Mutations in a nanobody designed against the toxin YafQ

The target is the bacterial mRNA interferase toxin YafQ: MLALVWSRRFKKDYARCLSQGKDMRTLDTLLSLLMNAKPLPPQYTDHPLKGEWAHYRDAHIEFDWILIYRIDRESKSLLLAALGSHSEIL

The starting nanobody (VHH), numbered sequentially along its chain: EVQLVESGGGLVQAGGSLRLSCVASGITSRFSFAAWYRQPPGNERDWVATILDDLTYYADSVKGRFTVSRDNAKNTLYLQMNSLEPEDTATYYCWDYVRGIWGQGTLVTVSS

Predicted starting complex, target first:
């Protein structure tokens, strides 16, 4: 099971998503799957990123609401890098 | 293996108070990032409150009535529920962001 690491940016993004009325249950469902190393269902459209986000992945929680994350196999951690819409992050 | 155990639920009359506890068993851990959810009968699980380090956040429906807190020396997360209403009737779950696990739930029934 992966240890969850919250970046400073992710904490800010999380608070912003709460103020926007996002359904936090759907985020927590995705985090549970990732931390337990379970396969993500196809609706998350989980895929790797490139460029400045190289080594990170993008998973869609719902419509234009995405989680940017990275798994570090050596430290067995799940780094939460950003949360929000594509325009807010990318 | 770490398990989360909620307690403190029960039957209470409208206007009453309850304090829920969530204890991580199996090993000592800290509740740095955690949340409370509730599932009303026949409905989906709804977010109630989140604690992130020193910051707390609440759903509009419970703001001013519920307070989330923790005691990391006791490895315990709390939810103080005041001015309870029948609409607060639900099974309450704790969620630990650090471990990625749910508790088993504790039932709160608020009668009028």
């Amino acid at each position: 099971m992966l240890a969850l690491v919250w970046s400073r940016r992710f904490k800010k993004d999380y608070a912003r998503c709460l103020s926007q009325g996002k359904d936090m249950r759907t985020l927590d469902t995705l985090l549970s799957l990732l931390m337990n190393a379970k396969p993500l269902p196809p609706q998350y459209t989980d895929h790797p990123l490139k460029g400045e986000w190289a080594h990170y992945r993008d998973a869609h929680i719902e419509f234009d609401w995405i989680l940017i994350y990275r798994i570090d196999r050596e430290s067995k951690s799940l780094l939460l890098a950003a949360l929000g819409s594509h325009s807010e992050i990318l | 293996e770490v398990q989360l155990v909620e307690s403190g639920g029960g039957l209470v009359q409208a206007g009453g108070s309850l304090r829920l506890s969530c204890v991580a068993s199996g090993i000592t851990s800290r509740f740095s990032f955690a949340a409370w959810y509730r599932q009303p009968p026949g409905n989906e699980r709804d977010w109630v409150a989140t604690i992130l380090d020193d910051l707390t956040y609440y759903a509009d429906s419970v703001k001013g009535r519920f307070t989330v807190s923790r005691d990391n020396a006791k490895n315990t997360l709390y939810l103080q529920m005041n001015s309870l209403e029948p609409e607060d009737t639900a099974t309450y779950y704790c969620w630990d962001y650090v471990r990625g696990i749910w508790g088993q739930g504790t039932l709160v029934t608020v009668s009028s």

All structures and binding effects described here come from computation rather than measurement.

In trial 1, Thr50Tyr probably impairs binding, and by a large margin. Thr50, in CDR2 of the nanobody, lies against target Tyr14 and forms a hydrogen bond with it. With tyrosine in its place, the nanobody cannot be positioned reliably on the target. Both side chains carry a hydroxyl, but tyrosine holds it much farther from the backbone, on a ring that may be too bulky for this site. The starting design is retained.

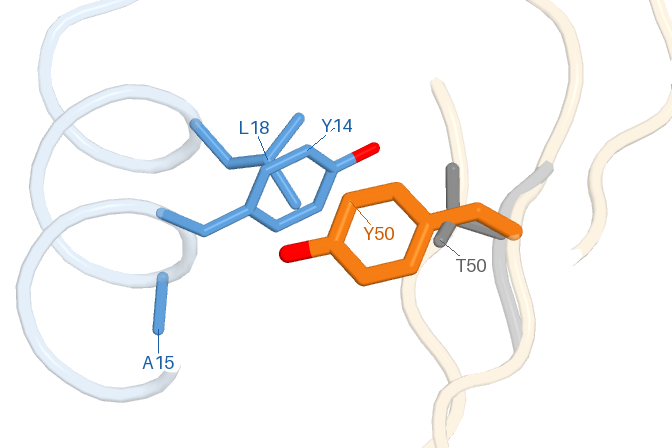
Thr50Tyr laid onto the earlier design's pose, with the old side chain in gray, the new one in orange, and target Tyr14, Ala15 and Leu18 in blue. The close-ups each come from a single predicted structure, whose polar contacts are dashed; the description keeps to bonds found in a majority of the models.

In trial 2, Leu52Ile is flagged for a predicted affinity gain over the starting design. Leu52, in CDR2, touches target Trp6 and Tyr14, whereas isoleucine touches Trp6 and Lys11. The mutation preserves size and hydrophobicity while moving the branch point nearer the backbone. A subtle change of fit may be responsible, although the exchange of partners does not by itself explain the gain. Ile52 is carried forward.

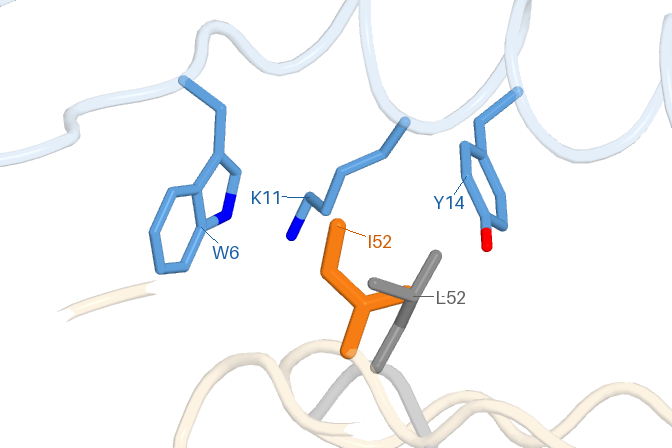
Leu52Ile, shown with target Trp6, Lys11 and Tyr14.

Trial 3 combines Asp53Asn, Tyr57His and Val98Thr, and predicted binding is far looser than for the best design so far. The nanobody adopts a different pose. In CDR2, Asn53 still touches target Trp6 but lacks the aspartate's hydrogen bond to it and its salt bridge with target Lys11. Nanobody Tyr57 lies against target Tyr14, Ala15 and Leu18, whereas His57 hydrogen bonds to Tyr14 and Asp28 and touches Met24. In CDR3, residue 98 leaves target Trp6 and only grazes Met1 and Met35. Losing the charge pair may unsettle the pose, but no single mutation can be blamed, and the set is discarded.

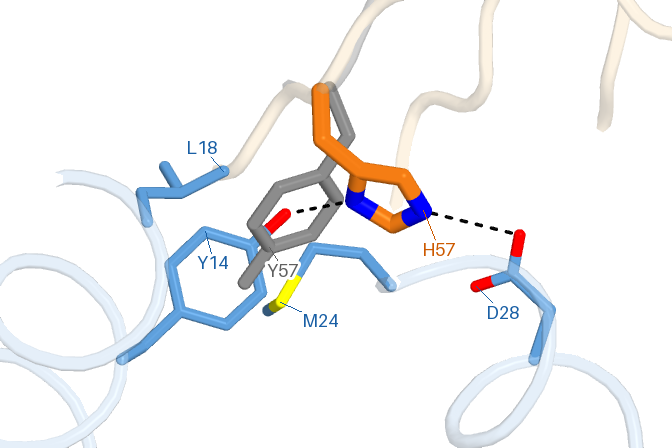
Tyr57His, with the old binder laid onto the new pose, beside target Tyr14, Leu18, Met24 and Asp28.

In the Gly100Ala variant of trial 4, the modelled interaction with the target is strengthened. Gly100, in CDR3, only brushes target Met1 and Met35, while alanine settles against Met35. The added methyl group plausibly fills a small gap beside the nonpolar methionine side chain, and replacing glycine may also make the loop less flexible. Ala100 joins Ile52 in the best design so far.

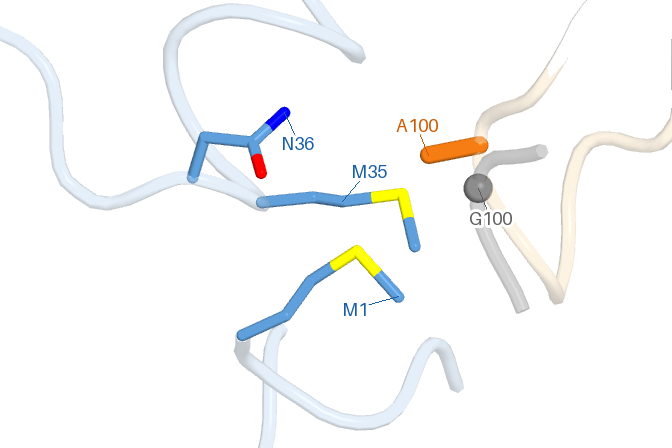
Gly100Ala, shown with target Met1, Met35 and Asn36.

After Phe33Leu in trial 5, the binder is expected to hold the target much more loosely than the best design so far does. Phe33, in CDR1, meets an aromatic cluster formed by target Trp6, Phe10 and Tyr14, of which leucine reaches only Trp6. Nanobody Ser32 and Asp53 also lose their hold on Trp6. New contacts from nanobody Ile52 to target Tyr14, and from nanobody Tyr97 to target Trp6, do not compensate. The cluster appears to need the reach and flat face of a ring, beyond simple hydrophobicity. Phe33 stays.

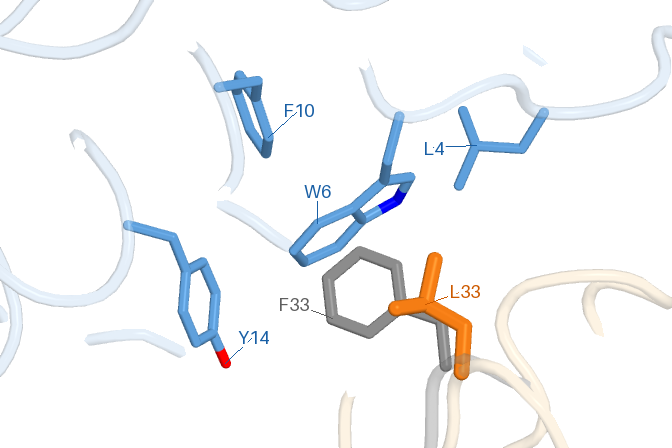
Phe33Leu, shown with target Leu4, Trp6, Phe10 and Tyr14.

In trial 6, Tyr57Asp is predicted to impair binding severely. The CDR2 tyrosine covers Ala15 and Leu18 on a target helix, and aspartate retains only Leu18. Nanobody Leu55 picks up the Ala15 contact, but framework Glu44 loses its salt bridge with target Arg25, and framework Arg45 loses its backbone hydrogen bond to the same residue. A short, charged side chain is probably a poor cover for this nonpolar patch, and the disturbance seems to spread across the interface. The mutation is dropped.

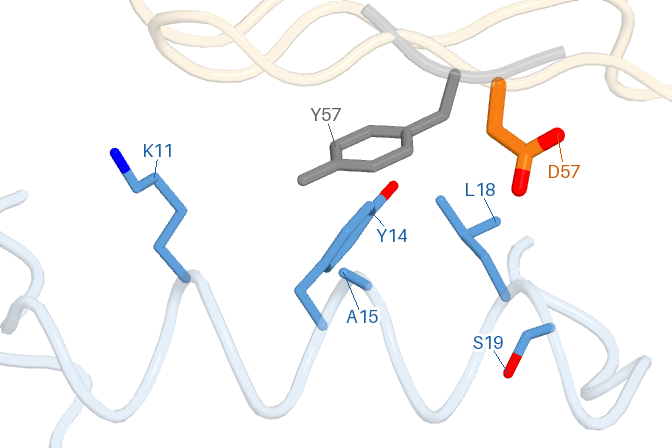
Tyr57Asp, shown with target Lys11, Tyr14, Ala15, Leu18 and Ser19.

In trial 7, Phe33Tyr, Ile52Leu and Tyr97Phe are together flagged for a large predicted affinity loss. In the best design so far, Phe33 sits in the target's aromatic cluster, Ile52 touches target Trp6 and Lys11, and CDR3 Tyr97 hydrogen bonds to target Tyr14 and Asp28 while resting against Asp28 and Leu31. The variant yields no dependable pose. Removing the hydroxyl at position 97 or adding one at position 33 could each be costly, but the trial does not separate the three mutations. None is kept.

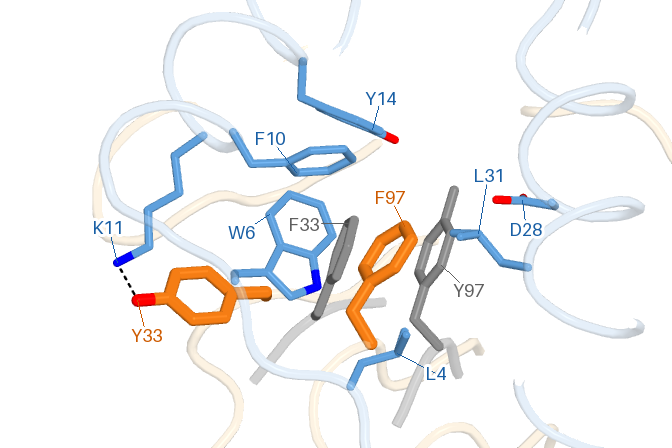
Tyr97Phe and Phe33Tyr, shown with target Leu4, Trp6, Phe10, Lys11, Tyr14, Asp28 and Leu31.

Trial 8 introduces Ser32Lys, and computed binding is far looser than for the best design so far. Nanobody Ser32, in CDR1, rests against target Trp6, whereas lysine finds no lasting partner. Neighboring Phe33 loses target Phe10 and Tyr14, and nanobody Asp53 loses its hydrogen bond to Trp6, although nanobody Ile52 gains target Tyr14 and nanobody Tyr97 gains Trp6. A long, charged side chain may be unable to fit where serine does, disturbing the adjacent ring. Ser32 is retained.

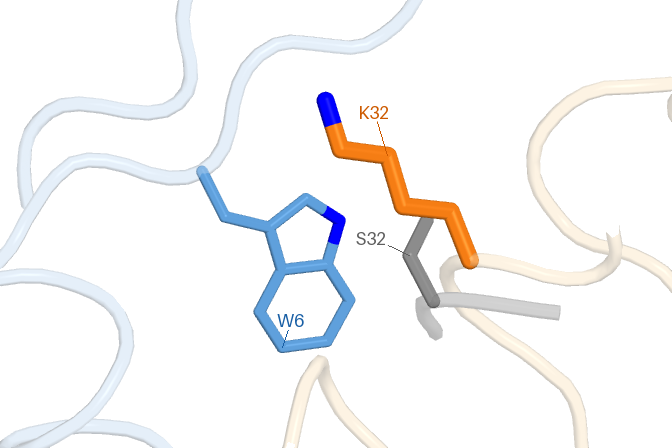
Nanobody Ser32Lys, shown with target Trp6.

In the Phe33Met, Ile52Met and Asp53Asn variant of trial 9, the modelled interaction is greatly weakened. The original residues together engage target Trp6, Phe10, Lys11 and Tyr14, and the variant cannot be placed with any certainty. Flexible methionines replace a ring and a branched side chain, while a neutral amide replaces the charge that pairs with Lys11. Any of these could contribute, and all are discarded.

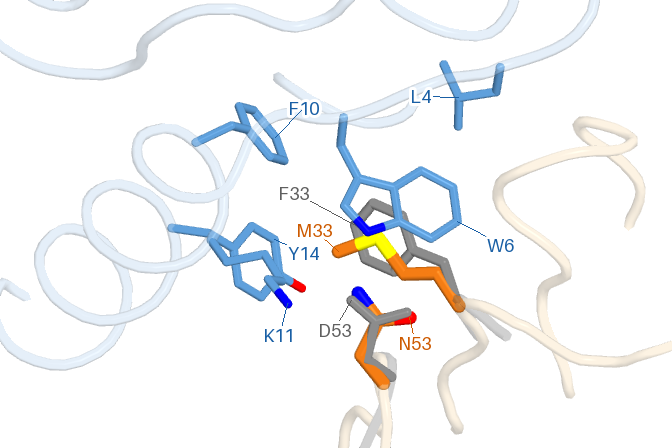
Phe33Met and Asp53Asn laid onto the earlier design's pose, with target Leu4, Trp6, Phe10, Lys11 and Tyr14.

After Ile52Asp in trial 10, the binder is expected to hold the target far more loosely than the best design so far does. Isoleucine lies against target Trp6 and Lys11, and with aspartate no convincing pose emerges. Although a nearby lysine might seem to invite an acid, a carboxylate pressed against tryptophan would have to shed water, and it probably cannot replace the lost nonpolar surface. Ile52 stays.

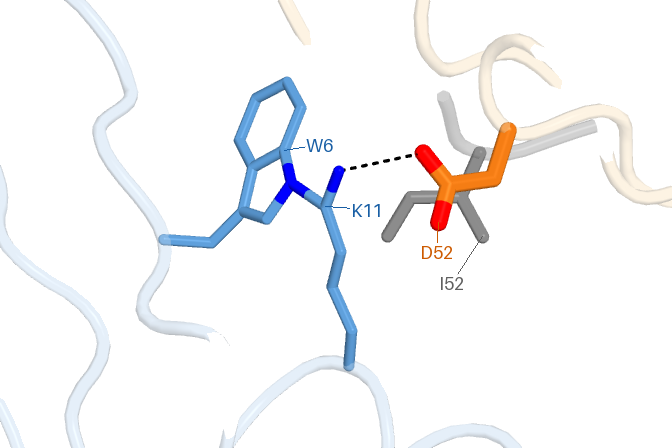
Ile52Asp, shown with target Trp6 and Lys11.

In trial 11, Val98Thr alone is predicted to improve binding. Valine and threonine have nearly the same shape, and both touch target Trp6 from CDR3, so the contacts do not explain the gain. The hydroxyl may suit a partly exposed position. The same mutation is part of the unfavorable set in trial 3, which shows how a combination can conceal a useful change. Thr98 is carried forward with Ile52 and Ala100.

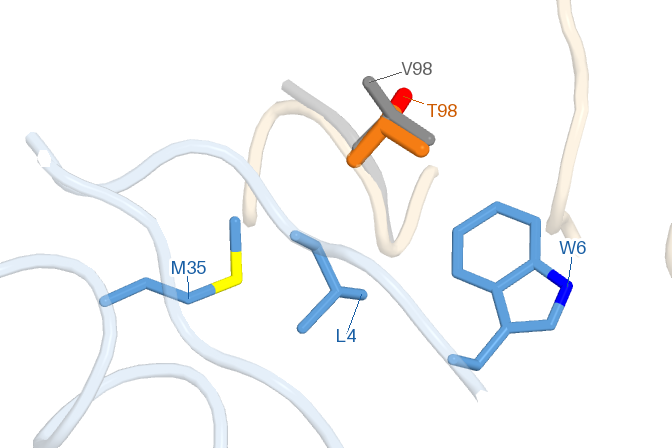
Val98Thr, shown with target Leu4, Trp6 and Met35.

In trial 12, Leu55Asp is flagged as making little or no difference to predicted affinity. Leu55, in CDR2, has no persistent contact with the target, while aspartate forms a salt bridge with target Lys11. An exposed charge pair often gains little over the interactions with water that it replaces, and nanobody Asp53 already provides a partner for this lysine, which may explain the lack of benefit. The mutation is not adopted.

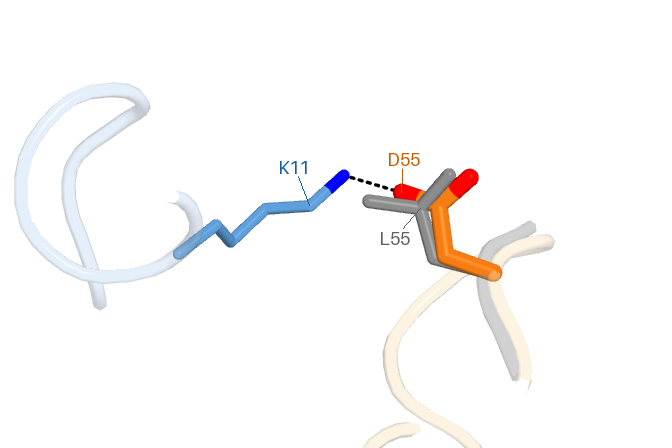
Leu55Asp, shown with target Lys11.

Trial 13 introduces Ile52Phe, and predicted binding is looser than for the best design so far. Phenylalanine keeps the isoleucine's contacts with target Trp6 and Lys11 and extends to Phe10 and Tyr14. The wider contact does not account for the loss, but one possibility is that the ring crowds a cluster already occupied by nanobody Phe33. Ile52 is retained.

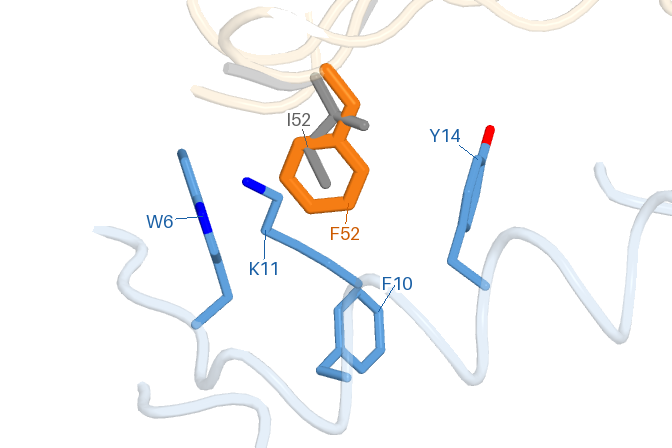
Ile52Phe, shown with target Trp6, Phe10, Lys11 and Tyr14.

In the Arg30Gly, Ile52Leu and Leu55Ser variant of trial 14, the modelled interaction is strengthened. The restored Leu52 now touches target Tyr14 as well as Trp6 and Lys11, and nanobody Ala100 gains a contact with target Ser32. Neither CDR1 position 30 nor CDR2 position 55 engages the target consistently, before or after, so any effect of theirs is presumably indirect. Leucine cannot take the credit alone, particularly as trial 2 favors isoleucine in another background. All three mutations are carried forward.

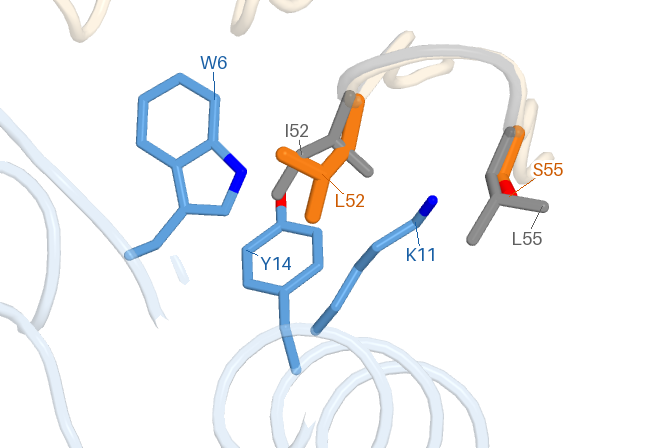
Ile52Leu and Leu55Ser, shown with target Trp6, Lys11 and Tyr14.

After Thr50Leu in trial 15, the binder is expected to hold the target much more loosely than the best design so far does. Leucine still touches target Tyr14 but cannot form the threonine's hydrogen bond. Nanobody Ser32 also loses target Trp6, and nanobody Ala100 loses target Ser32. Together with Thr50Tyr, this suggests that the site needs a small side chain with a hydroxyl close to the backbone. Thr50 stays.

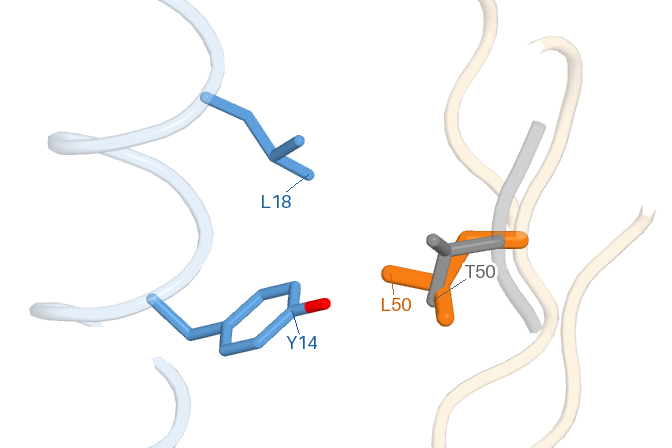
Thr50Leu, shown with target Tyr14 and Leu18.

In trial 16, Tyr57Val is predicted to impair binding. Valine maintains contact with target Leu18 but, unlike tyrosine, does not reach Ala15. The loss is milder than that with aspartate in an earlier background, consistent with a patch that prefers an uncharged side chain broad enough to span both residues. Tyr57 is retained.

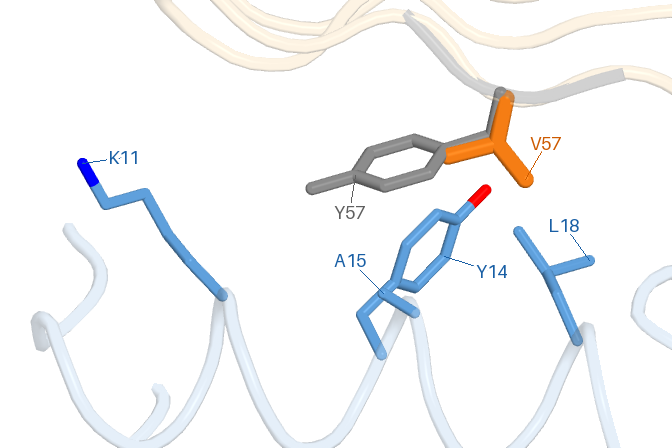
Tyr57Val, shown with target Lys11, Tyr14, Ala15 and Leu18.

In trial 17, Ala100Gln is flagged for a predicted affinity loss. Glutamine touches target Ser32 and Met35, just as alanine does, while framework Glu44 no longer lies closely against target Arg25. The local contacts offer little explanation, though a longer polar side chain may be costly to hold still where a methyl group suffices. Ala100 is kept.

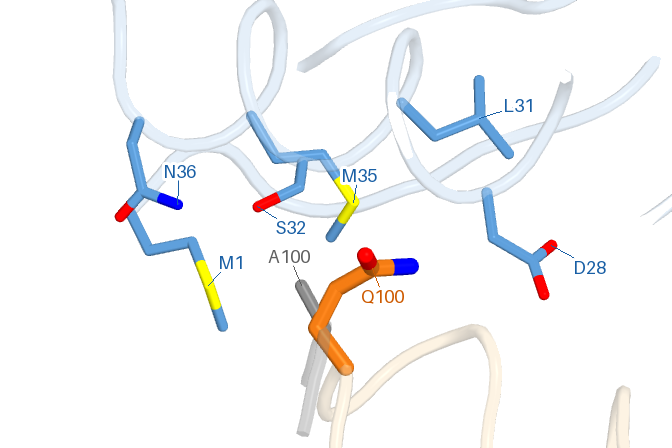
Ala100Gln, shown with target Met1, Asp28, Leu31, Ser32, Met35 and Asn36.

The best design overall is that of trial 14. It differs from the start by Arg30Gly, Leu55Ser, Val98Thr and Gly100Ala, with position 52 back at leucine. Its predicted binding is far better than that of the starting design, and its interface is modelled with confidence.

The final sequence: EVQLVESGGGLVQAGGSLRLSCVASGITSGFSFAAWYRQPPGNERDWVATILDDSTYYADSVKGRFTVSRDNAKNTLYLQMNSLEPEDTATYYCWDYTRAIWGQGTLVTVSS

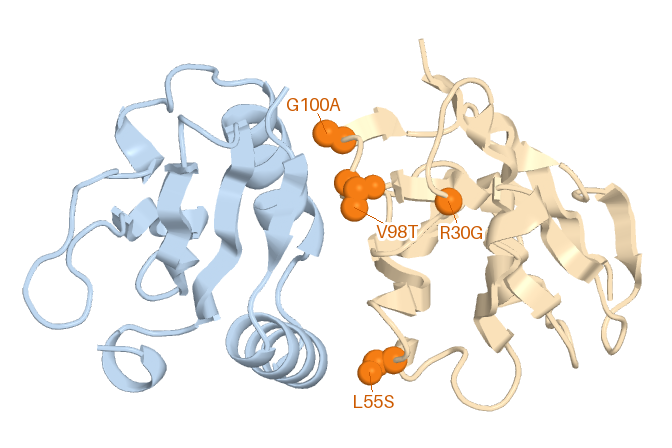
The whole final complex, with the target in pale blue, the binder in pale orange, and side chains that differ from the start as orange spheres.

Against YafQ, the predictions favor a binder that fits closely around target Trp6, Phe10, Lys11 and Tyr14. On the nanobody, this means phenylalanine at position 33, a small serine at 32, threonine at 50 for its hydrogen bond, and a medium, branched, nonpolar leucine or isoleucine at 52. They also favor tyrosine at 57 across target Ala15 and Leu18, threonine at 98 beside target Trp6, and alanine at 100 against target Met35.

The favored design keeps Asp53 paired with target Lys11 and Tyr97 hydrogen bonded to target Tyr14 and Asp28, although neither nanobody residue is mutated alone. Nanobody Tyr37, Glu44, Arg45, Trp47 and Trp95, which are never varied, complete the interface around target Leu18, Arg25 and Asp28. The predictions argue against bulkier side chains at nanobody positions 32, 50, 52 and 100, against acids at 52 and 57, and against losing the rings at 33 and 57. They favor a matching size and polarity at each site over simply adding contacts or salt bridges.